User: The target is a DUF1652 domain-containing protein from Pseudomonas, possibly just one domain of it, and the binder is a nanobody.

Target sequence: MMTLGLCSLELRNIIECAFLPAHCTCTLAPDQSLTVQVTDPVTGQVELMVTGISTDRLNSSRAISVLISELRQDLEHNRTTFPHALAG

Starting nanobody: QVQLQESGGGLVQPGGSLRLSCAASGFEILDYYMSWVRQAPGEGREWVSSITAFLGRIYYADSVKGRFTIARDNVKNTLYLLMDSLKSDDTAVYYCARSEYGYEYDSWGQGTQVTVSS

Folding the sequences together gives this model.
Amino acid sequence: MMTLGLCSLELRNIIECAFLPAHCTCTLAPDQSLTVQVTDPVTGQVELMVTGISTDRLNSSRAISVLISELRQDLEHNRTTFPHALAG
Amino acid sequence: QVQLQESGGGLVQPGGSLRLSCAASGFEILDYYMSWVRQAPGEGREWVSSITAFLGRIYYADSVKGRFTIARDNVKNTLYLLMDSLKSDDTAVYYCARSEYGYEYDSWGQGTQVTVSS
């Protein structure tokens, strides 16, 4: 049963839209875990890949907002820790 | 009904170790961004370490990296701070704090005193 009244498509769309203009793909696995991938729209480089995100506690709009905040923190960390310099 | 209760502080010599505990009630620590924050005498509060709700990411202040370890036990609903290689600069009251997003704390414990002196 959807805890927020959302189907899996609506949940994934909310997460994907939170990262615009970056390209975000959110995939739900058969075990009900989420995989979130964020890609730089100019270079195509993967900037974030998080797998195994439990959906058991995504039971409110608050929980979804907290998850998005955590994913954004991961993205910012990756951008500052593993910058993609020009090939050279 | 939200309560945070720290314990485990004390007097320790430089290089020593302590384990702090923060027992939480009225909420599940898995659902929140949980932090340790400390306050030295005459200074403002300084963030020490956090663990995030969903992804379980762990962050440390530069001043404690490699020496402190944050952990949580969901069965006991308890947050821990394992402190090794303590220095006099670590002397402070250590608070456990709860946040939704990691930037506004909505609940604090009363704190536990850690004193590092020879």

Where do they meet?

Advisor: Nothing here comes from an assay; all structures and binding effects are a model's predictions. The site is mainly the target helix spanning R62 to D74, along with strand residues V50 and I53 and loop residues S54, R57 and L58. Numbering is sequential along each chain, without an antibody scheme.

The binder's CDR1 meets target R57 and R62, CDR2 covers a hydrophobic patch and hydrogen-bonds to target E70, and CDR3 lies along the helix. Each mutant is compared with the template, the best design so far.

User: What do the binder replacements A53S and Y101F do?

Advisor: This mutant is predicted to bind much more tightly and becomes the template. Binder S53 keeps the backbone hydrogen bond to target E70 and adds backbone and side-chain bonds to target R57. F101, like the tyrosine, rests against target V66 and S69 and keeps a backbone bond to Q73. The serine's new bonds may explain the gain, but neither replacement is tested alone.

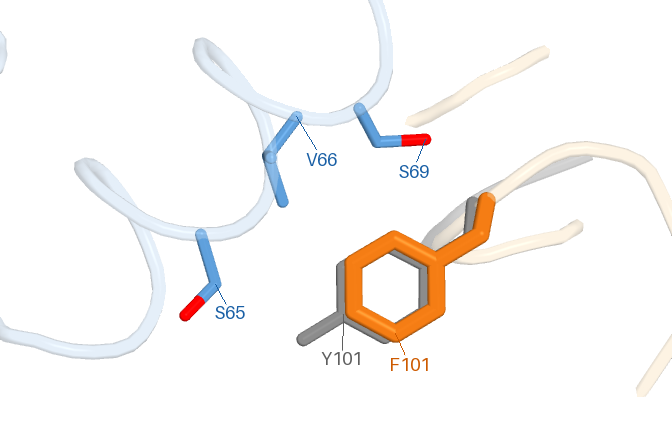
Y101F beside target S65, V66 and S69, with the old side chain gray, the new one orange and target residues blue. Each close-up shows one of several predicted models, with close polar atoms joined by dashes; some don't hold up in repeat predictions, and the text doesn't count them.

User: What about L30I with S53F?

Advisor: Predicted binding is much weaker. In the template, L30 and S53 both engage target R57, whereas the mutant has no reliable placement. A phenyl ring cannot supply serine's hydroxyl bond and may crowd the loop.

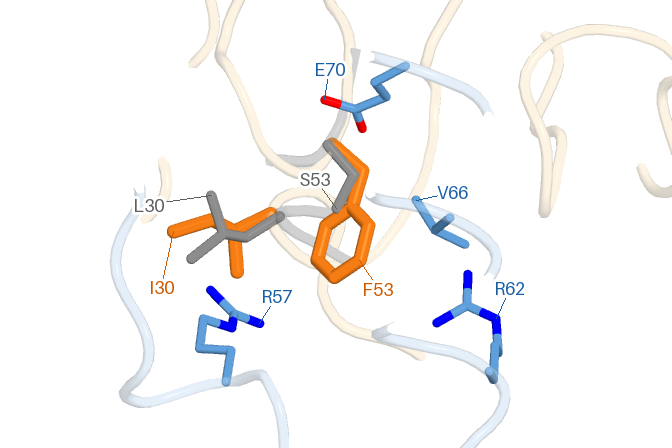
S53F and L30I with target R57, R62, V66 and E70.

User: And L55I with F101T?

Advisor: The pair is predicted to bind much more weakly, and how it would dock is uncertain. Binder L55 normally nestles against target I53, E70 and L71, while F101 covers target V66 and S69. Branching nearer the backbone at 55, or losing the ring at 101, could spoil that fit.

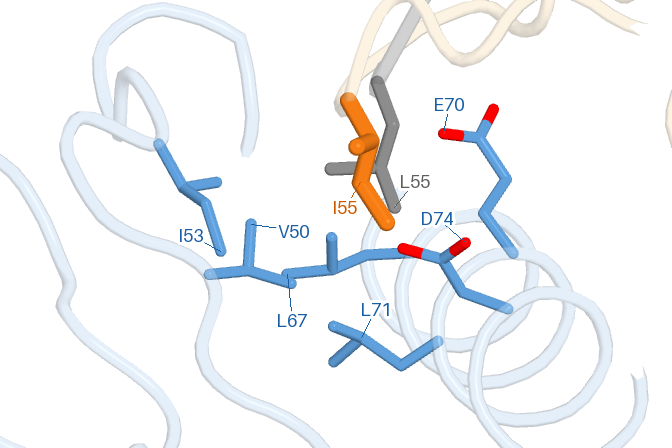
L55I among target I53, L67, E70 and L71.

User: How does S53R with F54H fare?

Advisor: It is expected to bind much more weakly, with no dependable structure. The template's F54 sits among target R57, L58, A63, V66 and L67, a largely greasy patch that may suit polar histidine poorly. Arginine at binder position 53 would also bring positive charge near target R57.

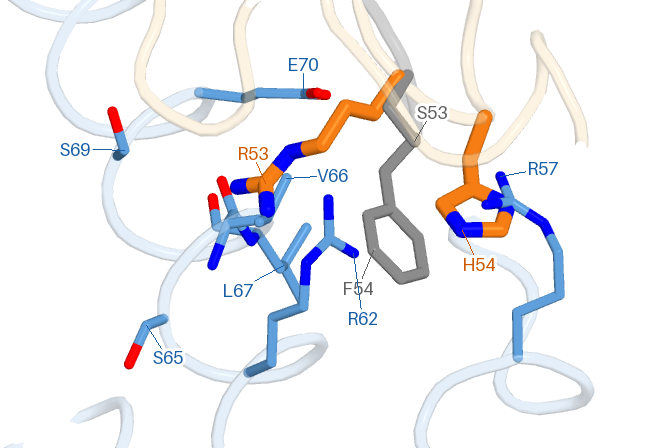
F54H and S53R laid onto the template's pose, near target R57, V66, L67 and E70.

User: What happens with D31S and Y59F?

Advisor: They are predicted to weaken binding. Binder S31 keeps the backbone hydrogen bond to target R62 but loses aspartate's salt bridge to target R57. Binder Y59 only grazes target D74, and F59 makes no lasting contact, so the lost charge pair seems the likelier cause.

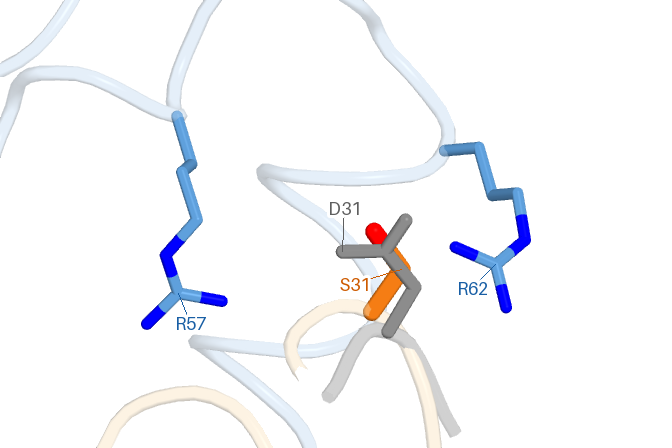
D31S beside target R57 and R62.

User: And L30E with R57Y on the binder?

Advisor: Much weaker binding is predicted, and the mutant cannot be placed with confidence. Tyrosine cannot reproduce the salt bridge from binder R57 to target D74. That may matter, though the leucine lying against target R57 is replaced too.

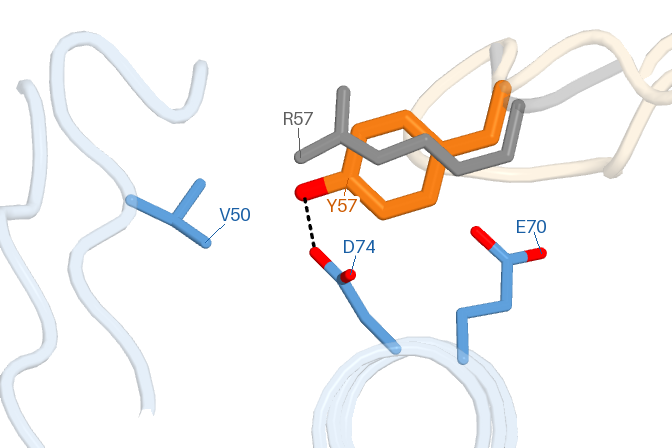
Binder R57Y with target V50, E70 and D74.

User: What if S53F is paired with Y59S?

Advisor: This mutant is predicted to bind much more weakly, without a trustworthy pose. It gives up the serine hydroxyl that bonds to target R57 and the tyrosine that brushes target D74. Both S53F mutants fare alike, which casts suspicion on the ring without isolating it.

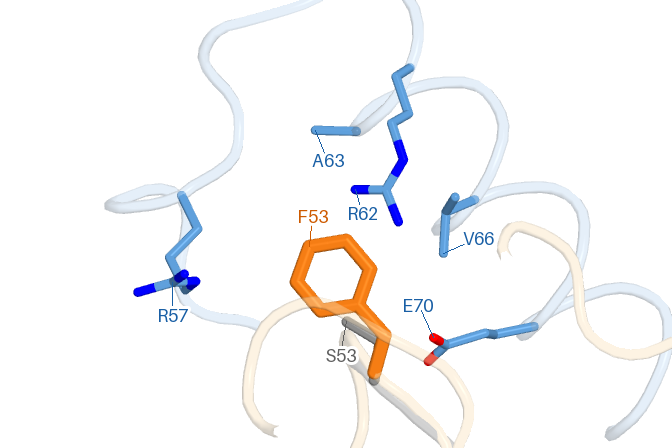
S53F among target R57, R62, A63, V66 and E70.

User: How about F54W with F101Q?

Advisor: The model predicts much weaker binding and leaves the docking unresolved. Both phenylalanines flank target V66 in the template. Tryptophan may be too bulky at binder position 54, and glutamine offers less nonpolar surface at 101.

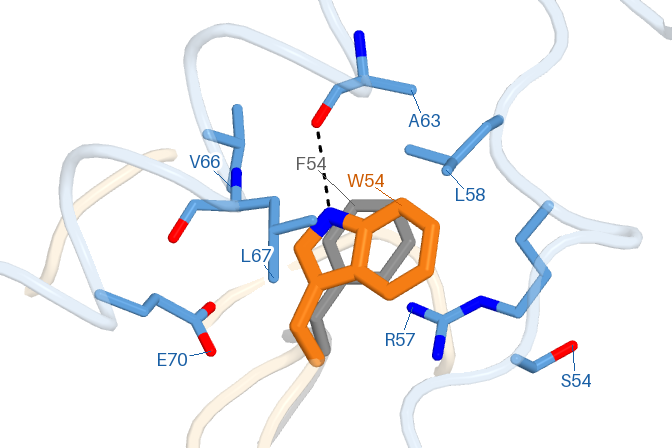
F54W with target R57, L58, A63, V66 and L67.

User: And T52V with F101W?

Advisor: These are expected to make binding much weaker, with no clear bound arrangement. Binder T52 lies against target E70, so valine removes a hydroxyl beside a charged group. Tryptophan may also fit less neatly than F101 over target V66 and S69.

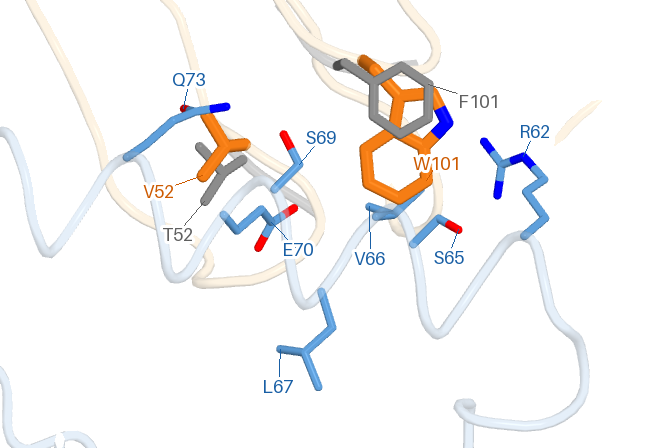
F101W and T52V laid onto the template's pose, near target V66, S69, E70 and Q73.

User: What do Y32D and Y59T do?

Advisor: The mutant is predicted to bind much more weakly. Binder D32 trades tyrosine's packing against target R62 for a salt bridge, and neighbouring D31 loses its backbone bond to that arginine. T59 drops the faint touch on target D74. Binder F54 and R57 gain contact with target E70 and H77, respectively, but these additions and the new charge pair apparently cannot offset the losses.

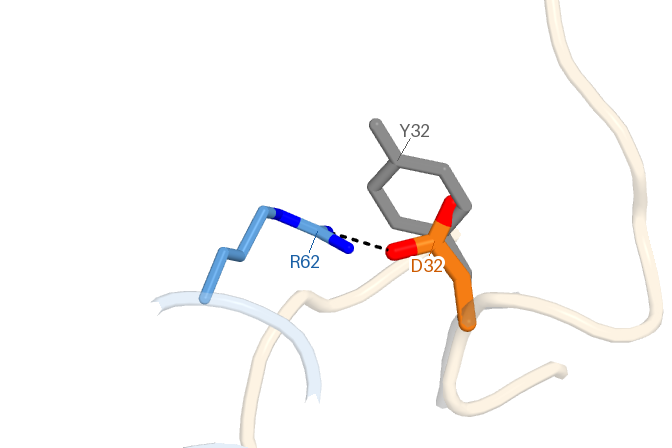
Y32D beside target R62.

User: What about S53T with F101M?

Advisor: Predicted binding is much weaker. Binder T53 keeps its backbone bonds, but its hydroxyl switches from target R57 to E70. M101 lies on target S65 and V66, giving up S69 and the backbone bond to Q73. Binder D31 and Y32 also let go of target R62, suggesting that even conservative replacements can disturb another loop.

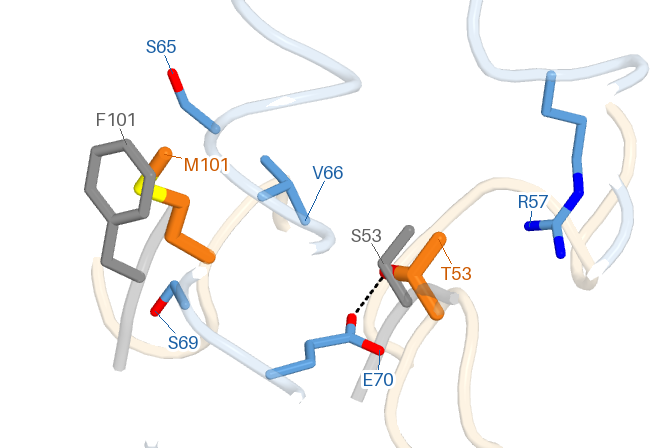
F101M and S53T with target R57, S65, V66, S69 and E70.

User: And L30E with G102P?

Advisor: This pair is predicted to bind more weakly. Binder E30 retains leucine's contacts with target R57 and adds a salt bridge. P102 skims target S69 and Q73, where glycine has no stable contact. The hydrogen bond to target Q73 passes from binder F101 to Y33, and both Y33 and F54 gain packing against target E70. These contacts do not readily explain the decline, though proline may constrain CDR3 unfavourably.

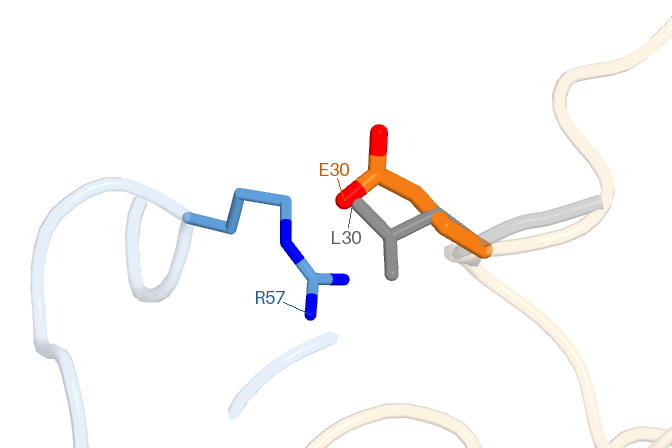
L30E beside target R57.

User: How does F54Y with E100D compare?

Advisor: Weaker binding is predicted. Binder Y54 still meets target R57, L58 and L67 but loses A63 and V66. The shorter D100 keeps the salt bridge to target R62 without glutamate's packing. Binder Y33 gains contact with target E70 and takes over F101's bond to Q73. Reduced packing at either replaced position could be responsible.

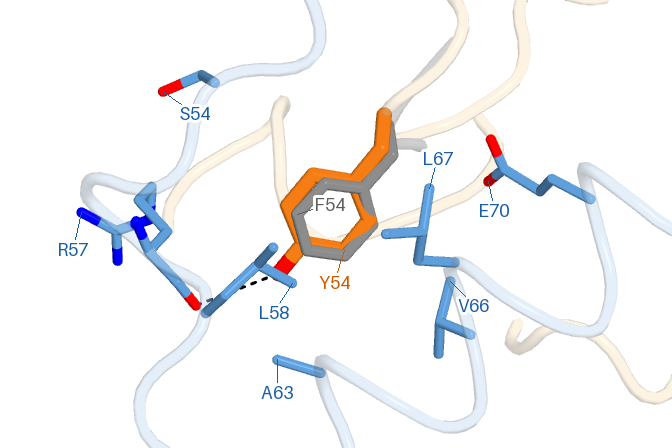
F54Y among target R57, L58, A63, V66 and L67.

User: What about T52K with S53K?

Advisor: The mutant is expected to bind much more weakly, and no convincing pose emerges. The template's small T52 and S53 sit close to target E70. Lysines might complement that acid in charge, but they are probably too long here, and target R57 could repel them.

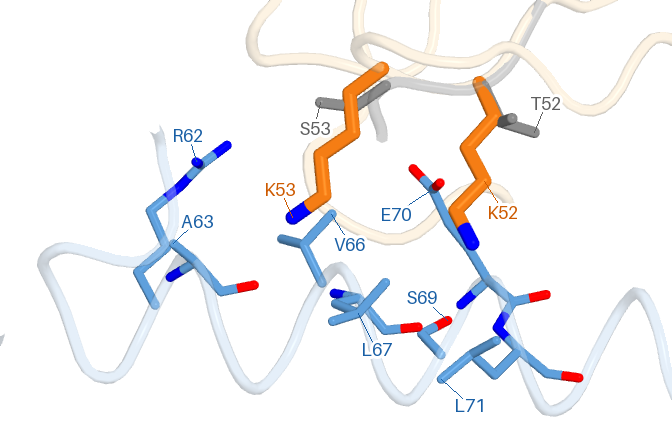
T52K and S53K laid onto the template's pose, near target R62, V66 and E70.

User: And Y33R with G102A?

Advisor: It is predicted to bind more tightly and becomes the template. Binder Y33 scarcely reaches target Q73, whereas R33 hydrogen-bonds to it. A102, like glycine, has no persistent target contact. Binder F54 now presses against target E70 and binder Y59 against Q73, while F101 loses its backbone bond to Q73. Arginine's reach may help, or alanine may steady the loop; their effects are not separated.

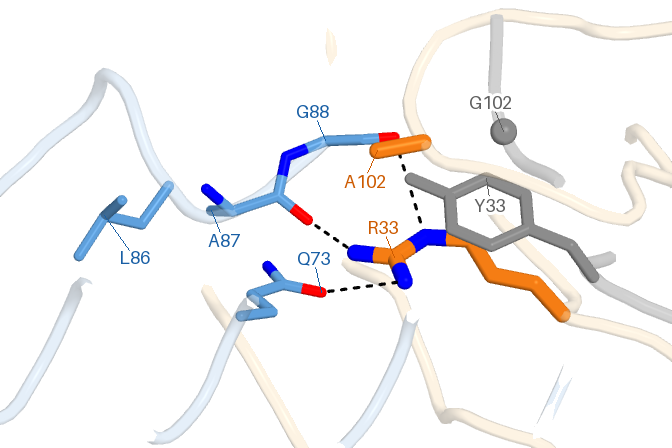
Y33R and G102A with target Q73, L86, A87 and G88.

User: What do F54L and Y105I do?

Advisor: They are predicted to make the new template bind more weakly. Binder L54 keeps its backbone bond to target E70, but its packing shrinks to V66 and L67. Binder L30 and S53 also lose their hydrogen bonds to target R57, although L55 gains contact with target L67 and Y59 bonds to target D74. Neither residue at binder position 105 steadily meets the target, so the smaller side chain at 54 is the likelier cause.

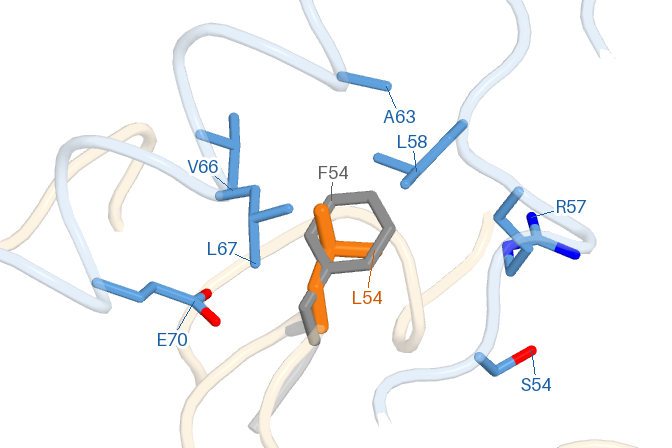
F54L among target R57, L58, A63, V66, L67 and E70.

User: Which design is best overall?

Advisor: The one carrying Y33R, A53S, Y101F and G102A. It is predicted to bind much more tightly than the starting nanobody, with moderate confidence in the modelled interface.

Final sequence: QVQLQESGGGLVQPGGSLRLSCAASGFEILDYRMSWVRQAPGEGREWVSSITSFLGRIYYADSVKGRFTIARDNVKNTLYLLMDSLKSDDTAVYYCARSEFAYEYDSWGQGTQVTVSS

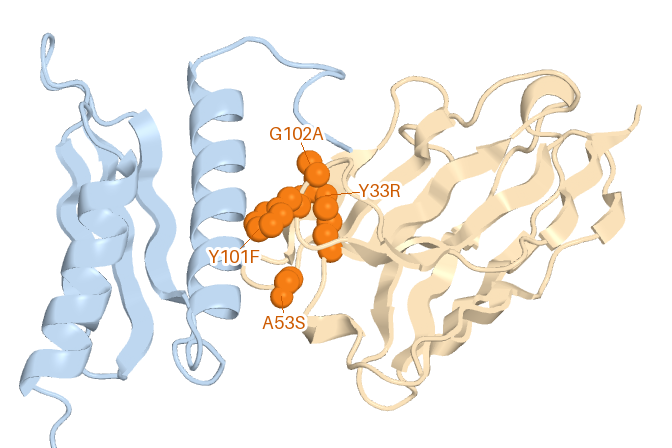
The final complex, with the target pale blue, the binder pale orange and side chains that differ from the start as orange spheres.

User: So what does this target want from a binder?

Advisor: The predictions favor a closely fitted CDR2: small T52 beside target E70, S53 bonding to target R57 and E70, F54 on the patch around target L58, A63, V66 and L67, and L55 against target I53 and L71.

Around that core, they favor matched charges supported by packing. Binder L30 and D31 hold target R57, Y32 and E100 hold target R62, and binder R57 pairs with target D74. Binder F101 covers target S65, V66 and S69, while R33 and Y59 meet target Q73.

They disfavor mutants with bulky or positive residues at binder positions 52 and 53, substitutes for phenylalanine at 54 or 101, or proline at 102, and an added salt bridge is no guarantee of tighter predicted binding. Because the replacements all come in pairs, each single-position preference remains an inference.